# CDR3 swaps in a nanobody against a RiboL-PSP-HEPN protein

The target is a RiboL-PSP-HEPN domain-containing protein from Cyanophyceae.

Target sequence: MDKPIDIEVVRTEALRKLGRNIVNFSKIEGILKYLLSVSQIEGLSTSTRNQLVDNYERFRKRTLGQLVKELHNTVLVDDSQSEPQLDSSELGMSWSFKATYSDSDFLNAQKQALSDIVLERNKLIHQDLALLNTSSIEDYYKLISFLDEQNPRLLAHLEELGWMLTSFIEGIKDLQEFIKSPDFHQFIHSSQSDA

Starting nanobody (both chains are numbered sequentially): QVQLQESGGGLVQPGGSLRLSCAASGFTDSSKYMSWVRQAPGEGREWVSRINSGSDEIYYADSVKGRFTIARDNVKNTLYLLMDSLKSDDTAVYYCARNNFNVDTFRFSIYWGQGTQVTVSS

Backbone model:
């Protein structure tokens, strides 16, 4: 007959997995802050570093819910969005980085998946842990099962946001190369010709 | 109007092969990166493979290394995924993603297609 499993062993495993998932929620929050900081830049490339610092300070104290809302409003868009015109007579420029979806149902599903992560984090922290019966080995088993189901979804969000951030950083490099190019020099001088 | 149109999905037996295509149209620049991403029912998205414009920087997820091959044809503006030795775990909707930098508006966008279904079952 097998010996009974010690609740302390199950509790320790549950708490380890809880910590794992809380760290992953925090990593999602951190990536969102950085992603939003690079997604809208104003000014010439020589001021880009200062703009990134200023943007990060703007987002640093935002909650996960506020960050997801901002991403939904500024980055995750359909292809019906119009693009602003840049006036070439100005020395200031702005750029924006978008994840553009051709299917509105697919876009809305992606937005909902991020909203669900916010709701899950809030429920876990503020409700599920408060109601956990710390004397029930079954409650710890249920928590483990839930955390193991949740974690791959957190990692998938981290992967998607990470690739999006990588793409935006490459876009910044492309912009910096364009500003140094003969094509940009031609663009600036054609705006000033005969003036 | 930019478009990404995936094709080549379908039902296949384990051990079978499929070739996915993603035709890109309406883009005014050369993309630096194109990617294949998949999503199984009730799961998150997985970046399967990524290729740069020169086809000399290629990424594969560990789950598909040695079985999948990404390629692009810059003349046809088409991205391919050759899938061999398919497993039931490969069942998913496969999406094409493409970068676009518009020099006229200084906008960088990542475009996603609508996906093509791949089903691996006996």
């Amino acid at each position: 007959m097998d010996k009974p499993i010690d609740i302390e062993v199950v509790r320790t495993e549950a708490l380890r997995k809880l910590g794992r998932n809380i760290v992953n929620f925090s990593k999602i929050e951190g990536i969102l802050k950085y992603l939003l900081s690079v997604s809208q830049i104003e000014g010439l490339s020589t001021s880009t570093r200062n703009q990134l610092v200023d943007n990060y300070e703007r987002f640093r104290k935002r909650t996960l819910g506020q960050l997801v809302k901002e991403l939904h409003n500024t980055v995750l868009v359909d292809d019906s969005q119009s693009e602003p015109q840049l006036d070439s007579s100005e020395l200031g420029m702005s750029w924006s980085f978008k994840a553009t979806y051709s299917d509105s149902d697919f876009l809305n599903a992606q937005k909902q998946a991020l909203s669900d992560i916010v709701l899950e984090r809030n429920k876990l922290i503020h409700q599920d842990l408060a109601l956990l019966n710390t004397s029930s080995i079954e409650d710890y088993y249920k928590l483990i099962s839930f955390l193991d189901e949740q974690n791959p979804r957190l990692l998938a969000h981290l992967e998607e946001l990470g690739w999006m951030l990588t793409s935006f950083i490459e876009g910044i490099k492309d912009l910096q190369e364009f500003i140094k190019s003969p094509d940009f020099h031609q663009f600036i001088h054609s705006s000033q010709s005969d003036a | 109007q930019v478009q990404l149109q995936e094709s080549g999905g379908g039902l296949v037996q384990p051990g079978g092969s499929l070739r996915l295509s993603c035709a890109a149209s309406g883009f005014t620049d050369s993309s630096k990166y194109m990617s294949w991403v998949r999503q199984a029912p009730g799961e998150g998205r997985e970046w399967v493979s990524r290729i740069n414009s020169g086809s000399d920087e290629i990424y594969y997820a560990d789950s598909v290394k040695g079985r999948f091959t990404i390629a692009r044809d810059n003349v046809k503006n088409t991205l391919y995924l050759l899938m061999d030795s398919l497993k039931s775990d490969d069942t998913a909707v496969y999406y094409c993603a493409r970068n676009n930098f518009n020099v006229d508006t200084f906008r960088f966008s990542i475009y996603w297609g609508q996906g093509t279904q791949v089903t691996v079952s006996s």

All structures here are predicted, and the binding outcomes are computed from them rather than measured.

## Variant 1: R107H

Is R107H a swap I would regret ordering?

Result: Not really; predicted binding is about the same. In the binder's CDR3 loop, R107 lies against target E83 and K98, close to the lysine's like charge. Histidine keeps E83 and trades K98 for P84. Relief from repulsion may offset the loss of arginine's reach. The starting design remains the current lead.

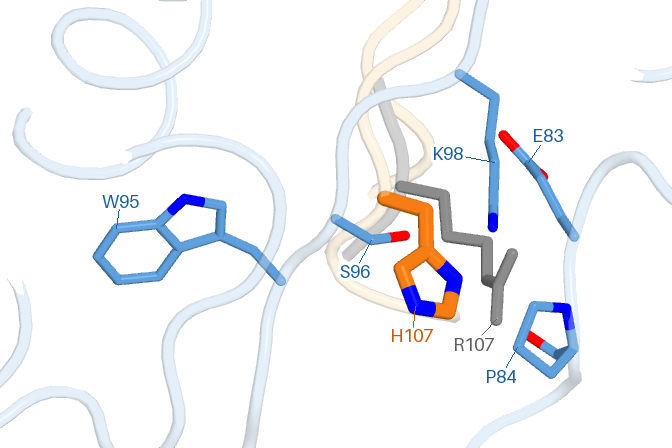
R107H near target E83, P84 and K98, with the old side chain gray, the new one orange and target residues blue. These views use one predicted model apiece and draw its polar contacts as dashes; the description keeps to bonds found in a majority of the models.

## Variant 2: F106D/F108Y

In the model, does F106D/F108Y tighten or loosen the complex?

Result: It tightens the modelled complex greatly. In CDR3, binder F106 rests on target L86, M93, W95, L175 and F178. Aspartate keeps L86 and W95, reaches L91 and hydrogen-bonds to the backbone of G92, while its own backbone pairs with S96.

Binder Y108 keeps the backbone bonds to target S96 and K98, but exchanges packing on S167 and F168 for a hydrogen bond to the S167 backbone. This variant alone cannot divide the credit between the swaps. Both carry forward in the current lead.

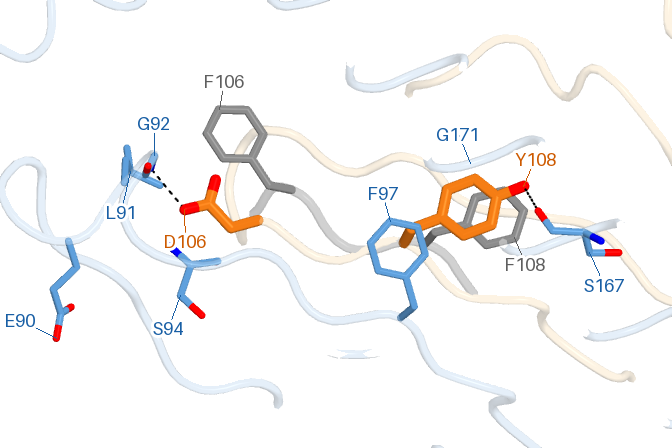
F106D/F108Y with target L91, G92, F97, S167 and G171.

## Variant 3: Y111K

Will Y111K let the binder engage the target more strongly?

Result: No, far less strongly in the prediction. Binder Y111, at the end of CDR3, leans on target T100. Lysine instead forms a salt bridge with target D79, and binder D106 loses its hold on L91 and G92. The new charge pair apparently cannot replace the ring's packing.

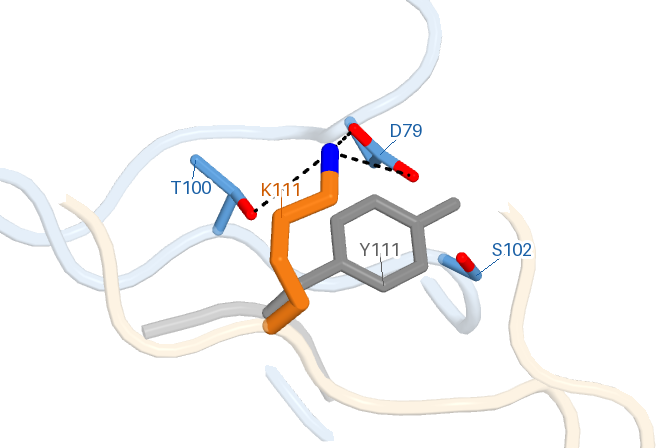
Y111K with target D79, T100 and S102.

## Variant 4: F101W

Would I regret ordering F101W?

Result: Probably; predicted binding is much worse. In the current lead, CDR3 residue F101 nestles among target W95, D174, L175 and F178, where a strand meets a helix. Tryptophan may be too bulky there, though the variant has no reliable pose to confirm this.

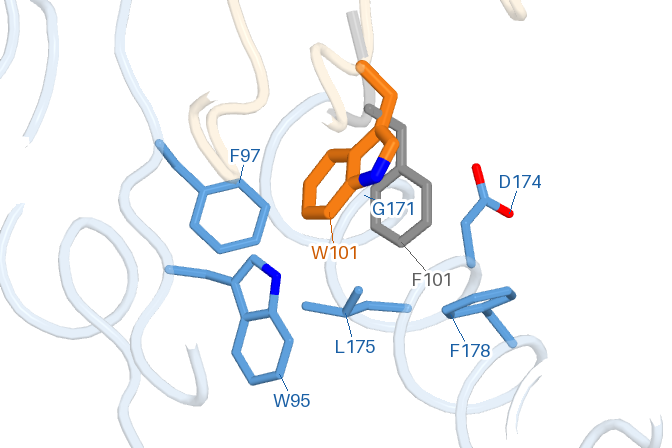
F101W with target W95, D174, L175 and F178.

## Variant 5: R107D

Does R107D make the modelled complex tighter or looser?

Result: Much looser, as modelled. In the current lead, binder R107 makes a salt bridge with target E83 and a hydrogen bond with T100. Aspartate is shorter and could repel E83, but its placement is too uncertain to tell.

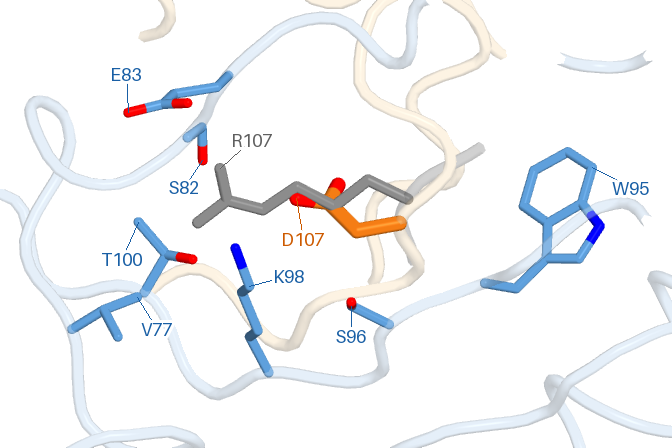
R107D with target E83, K98 and T100.

## Variant 6: N102L/Y111M

Will N102L/Y111M strengthen the binder's grip?

Result: No, the expected grip is far weaker. Binder N102, in CDR3, only grazes target E83 and W95, while Y111 rests on T100. The swaps remove a polar amide and an aromatic ring together. The model cannot place this variant with confidence, and neither swap can be singled out.

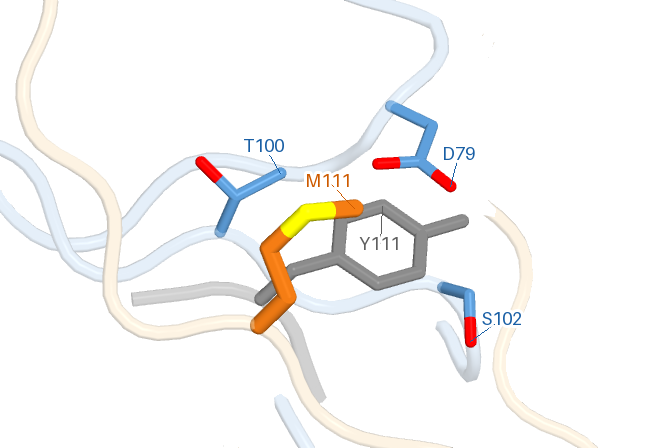
Y111M with target D79, T100 and S102.

## Variant 7: Y108M

As far as binding goes, would ordering Y108M be a cause for regret?

Result: Probably; computed binding drops sharply. The ring of binder Y108 lies between target F97 on a strand and G171 on a helix. Flexible methionine may fill that space less well than a flat ring, although no dependable pose emerges.

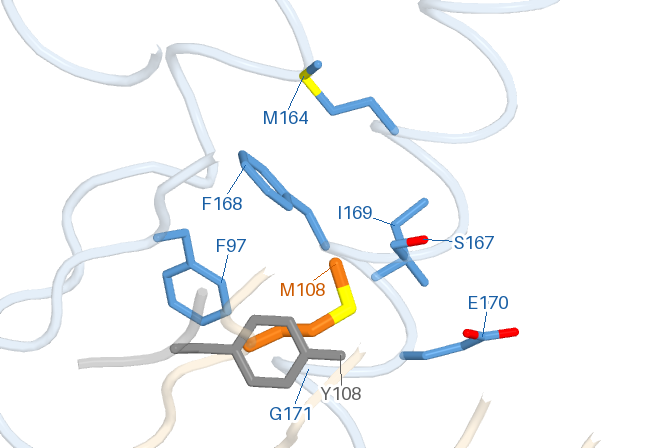
Y108M laid onto the earlier design's pose, with target F97, S167, F168 and G171.

## Variant 8: D106W/R107Q

Does D106W/R107Q tighten or loosen the predicted complex?

Result: It loosens the predicted complex considerably. Binder W106 touches target M93, W95 and F184 and keeps the backbone bond with S96, but gives up L86, L91 and the bond to G92. Binder Q107 retains only target K98, losing E83 and T100. Extra hydrophobic bulk seems a poor exchange for these polar links, though either swap could be responsible.

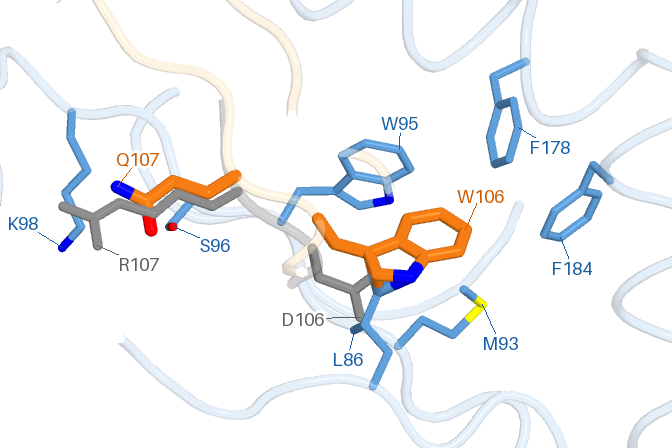
D106W/R107Q with target M93, W95, S96, K98 and F184.

## Variant 9: R107W/S109E

Will R107W/S109E make the binder hold on more firmly?

Result: No, the predicted hold is much weaker. Binder S109, in CDR3, hydrogen-bonds to target T100, as does R107. The swaps remove a positive charge and add a negative one near target E83, and they may crowd the strand. Without a trustworthy pose, the cause stays open.

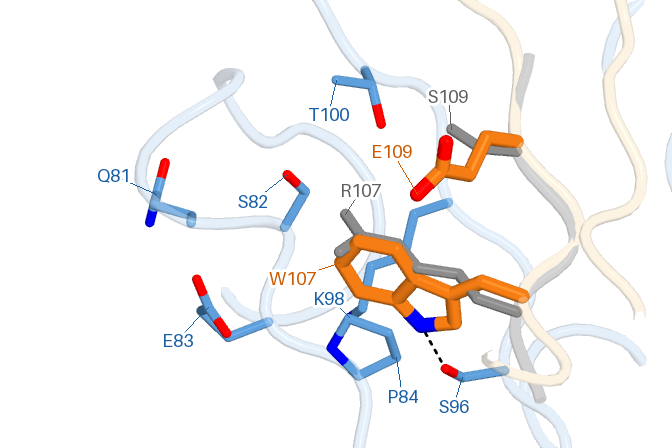
R107W/S109E with target E83, P84, K98 and T100.

## Variant 10: Y108F

Is Y108F an order I would regret?

Result: No, it improves predicted binding. Binder F108 gives up the hydrogen bond to the target S167 backbone and regains packing on S167 and F168, while keeping F97, G171 and the strand pairing. Binder N102 also gains a hydrogen bond to target E83. This largely nonpolar site appears to prefer a ring without a hydroxyl.

The variant becomes the current lead. It differs from the start only by F106D, which ties the large predicted gain over the start to that swap.

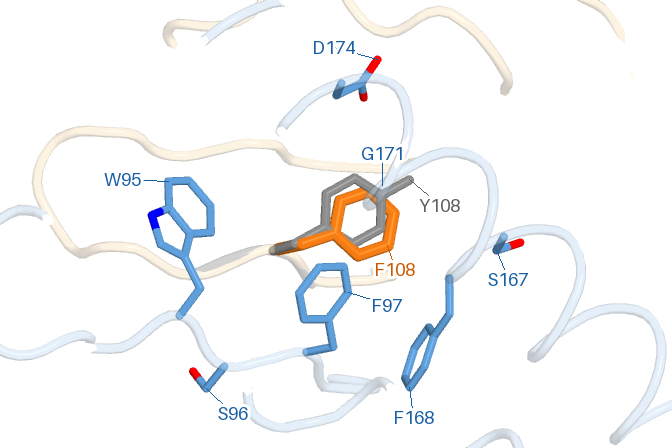
Y108F with target F97, S167, F168 and G171.

## Variant 11: Y111W

In the model, is the complex tighter or looser with Y111W?

Result: The modelled complex is far looser. The contact between binder Y111 and target T100 seems to need more than just any aromatic ring. Tryptophan may be too large or the wrong shape, but its contacts cannot be read reliably.

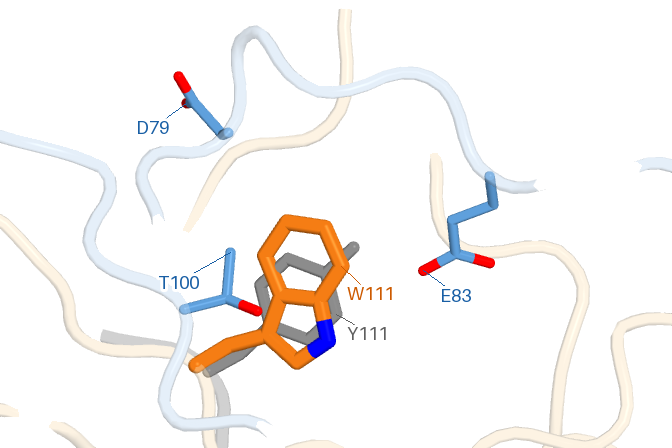
Y111W with target D79, E83 and T100.

## Variant 12: Y111L

Will Y111L give stronger engagement with the target?

Result: No, predicted engagement is far weaker. Leucine still touches target T100, so that contact does not explain the drop. Elsewhere, binder N102 and T105 lose hydrogen bonds to target E83, and binder K32 loses its salt bridge to E177. Tyrosine may help set the position of the whole loop, which would fit the other swaps here too.

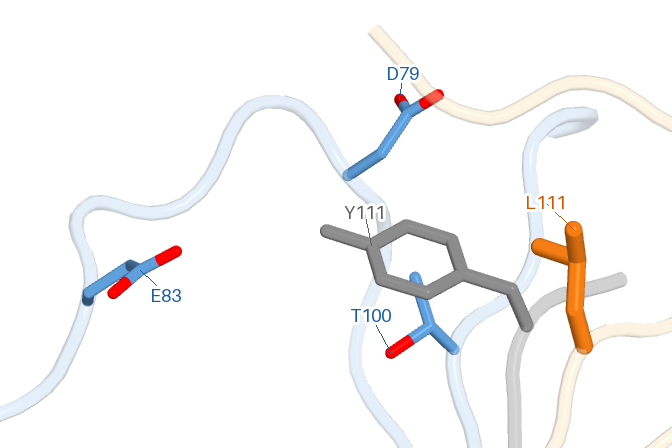
Y111L with target D79, E83 and T100.

## Variant 13: F108Y/S109I

Would I be sorry to have ordered F108Y/S109I?

Result: Probably; expected binding is much poorer. Binder Y108 still meets target F97 and G171, but the backbone bonds to S96 and K98 are gone. Binder S109 hydrogen-bonds to target T100 and the K98 backbone, whereas isoleucine merely brushes them. Variant 10 shows a smaller penalty for tyrosine alone, so S109I probably adds to the loss by disturbing the strand pairing.

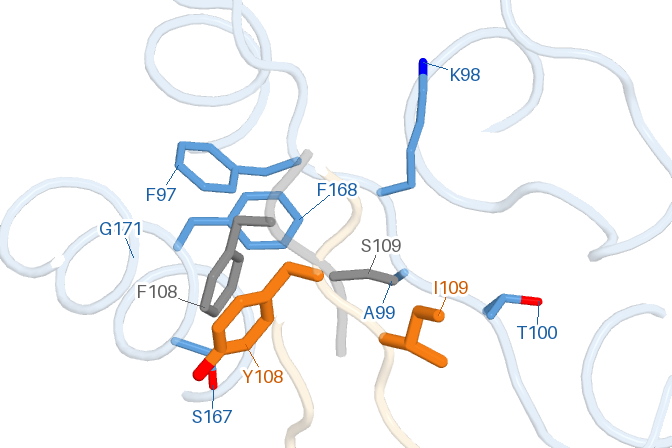
F108Y/S109I with target F97, K98, T100 and G171.

## Variant 14: N99T/D106S

Does N99T/D106S draw the modelled complex tighter or loosen it?

Result: It loosens the modelled complex markedly. Binder N99, early in CDR3, hydrogen-bonds to target E170, while threonine only skims S167. Binder S106 keeps packing on target W95 and pairing with S96, but loses L86, L91 and the hydrogen bonds to G92 and W95. Both swaps remove polar anchors, so either may contribute.

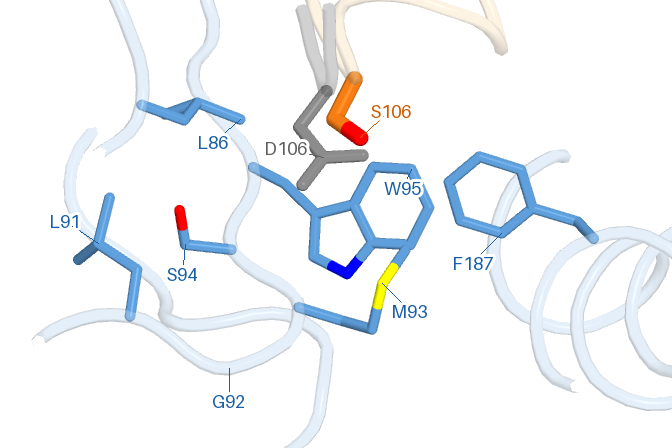
D106S with target L86, L91, G92 and W95.

## Variant 15: F108H

Will F108H let the binder attach more strongly?

Result: No, it is predicted to attach far less strongly. Binder F108 sits among target F97, S167, F168 and G171. Histidine is smaller and more polar, which probably suits this site poorly, although the model settles on no convincing pose.

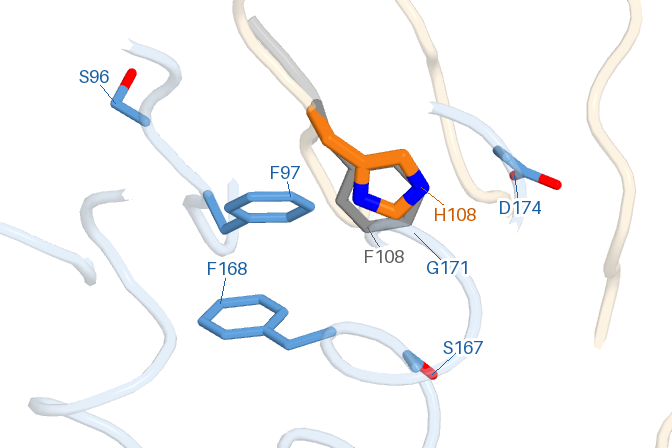
F108H with target F97, S167, F168 and G171.

## Variant 16: I110M

Would ordering I110M leave me with regrets?

Result: Probably; predicted binding falls steeply. In CDR3, binder I110 pairs its backbone with target K98 and T100 and presses its side chain against M164, S167 and F168. Branched isoleucine favors a strand shape, which methionine may hold less well. The variant's pose is too uncertain to check this.

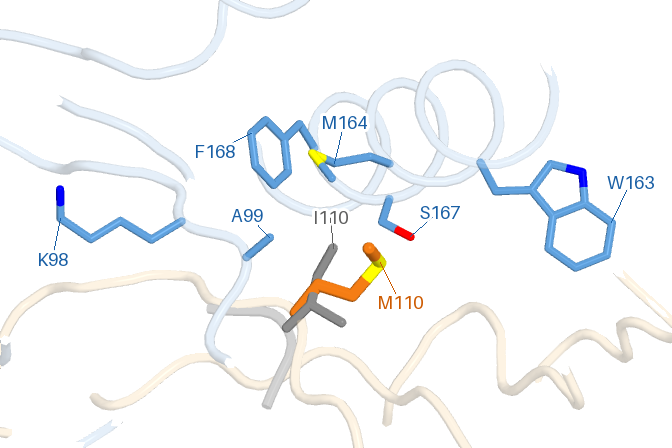
I110M with target K98, M164, S167 and F168.

## The top-ranked design

Variant 10, the starting sequence with F106D, ranks highest. Its predicted binding is far better than the start's, and its interface is modelled with confidence.

Final sequence: QVQLQESGGGLVQPGGSLRLSCAASGFTDSSKYMSWVRQAPGEGREWVSRINSGSDEIYYADSVKGRFTIARDNVKNTLYLLMDSLKSDDTAVYYCARNNFNVDTDRFSIYWGQGTQVTVSS

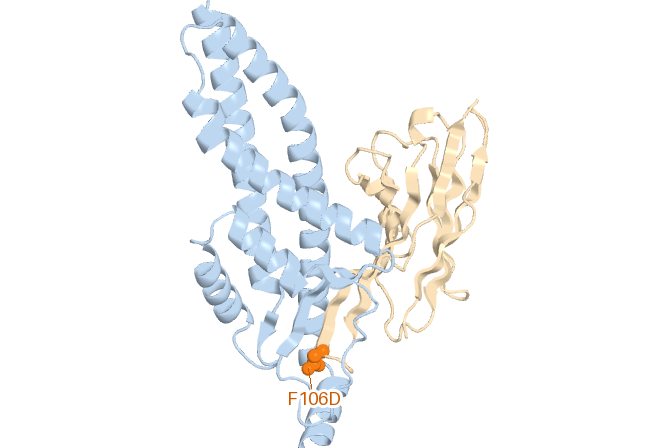
The whole final complex, with the target pale blue, the binder pale orange and the F106D side chain as orange spheres.

## What this target wants from a binder

The predictions favor a CDR3 that runs along the target's S96 to T100 strand, pairing through the backbones of binder residues 106, 108, 110 and framework W112. At binder 106 they favor aspartate, which accepts hydrogen bonds from target G92 and W95. Phenylalanine at 108 and isoleucine at 110 fill the nonpolar space between strand and helix, and phenylalanine at 101 and tyrosine at 111 outperform every replacement tried.

Binder N99 and S109 supply hydrogen bonds that look worth keeping, though neither is tested alone. Position 107 accepts arginine or histidine in the starting background. Outside CDR3, binder K32, R45 and R50 pair with acidic residues on the target's helical surface, but no variant tests them.

The predictions disfavor tryptophan at 101 or 111, a negative charge at 107, polar rings at 108, methionine at 108 or 110, and lysine or leucine at 111. Side chains that fit closely and preserve the strand pairing fare better than those that simply add bulk or a new charge pair.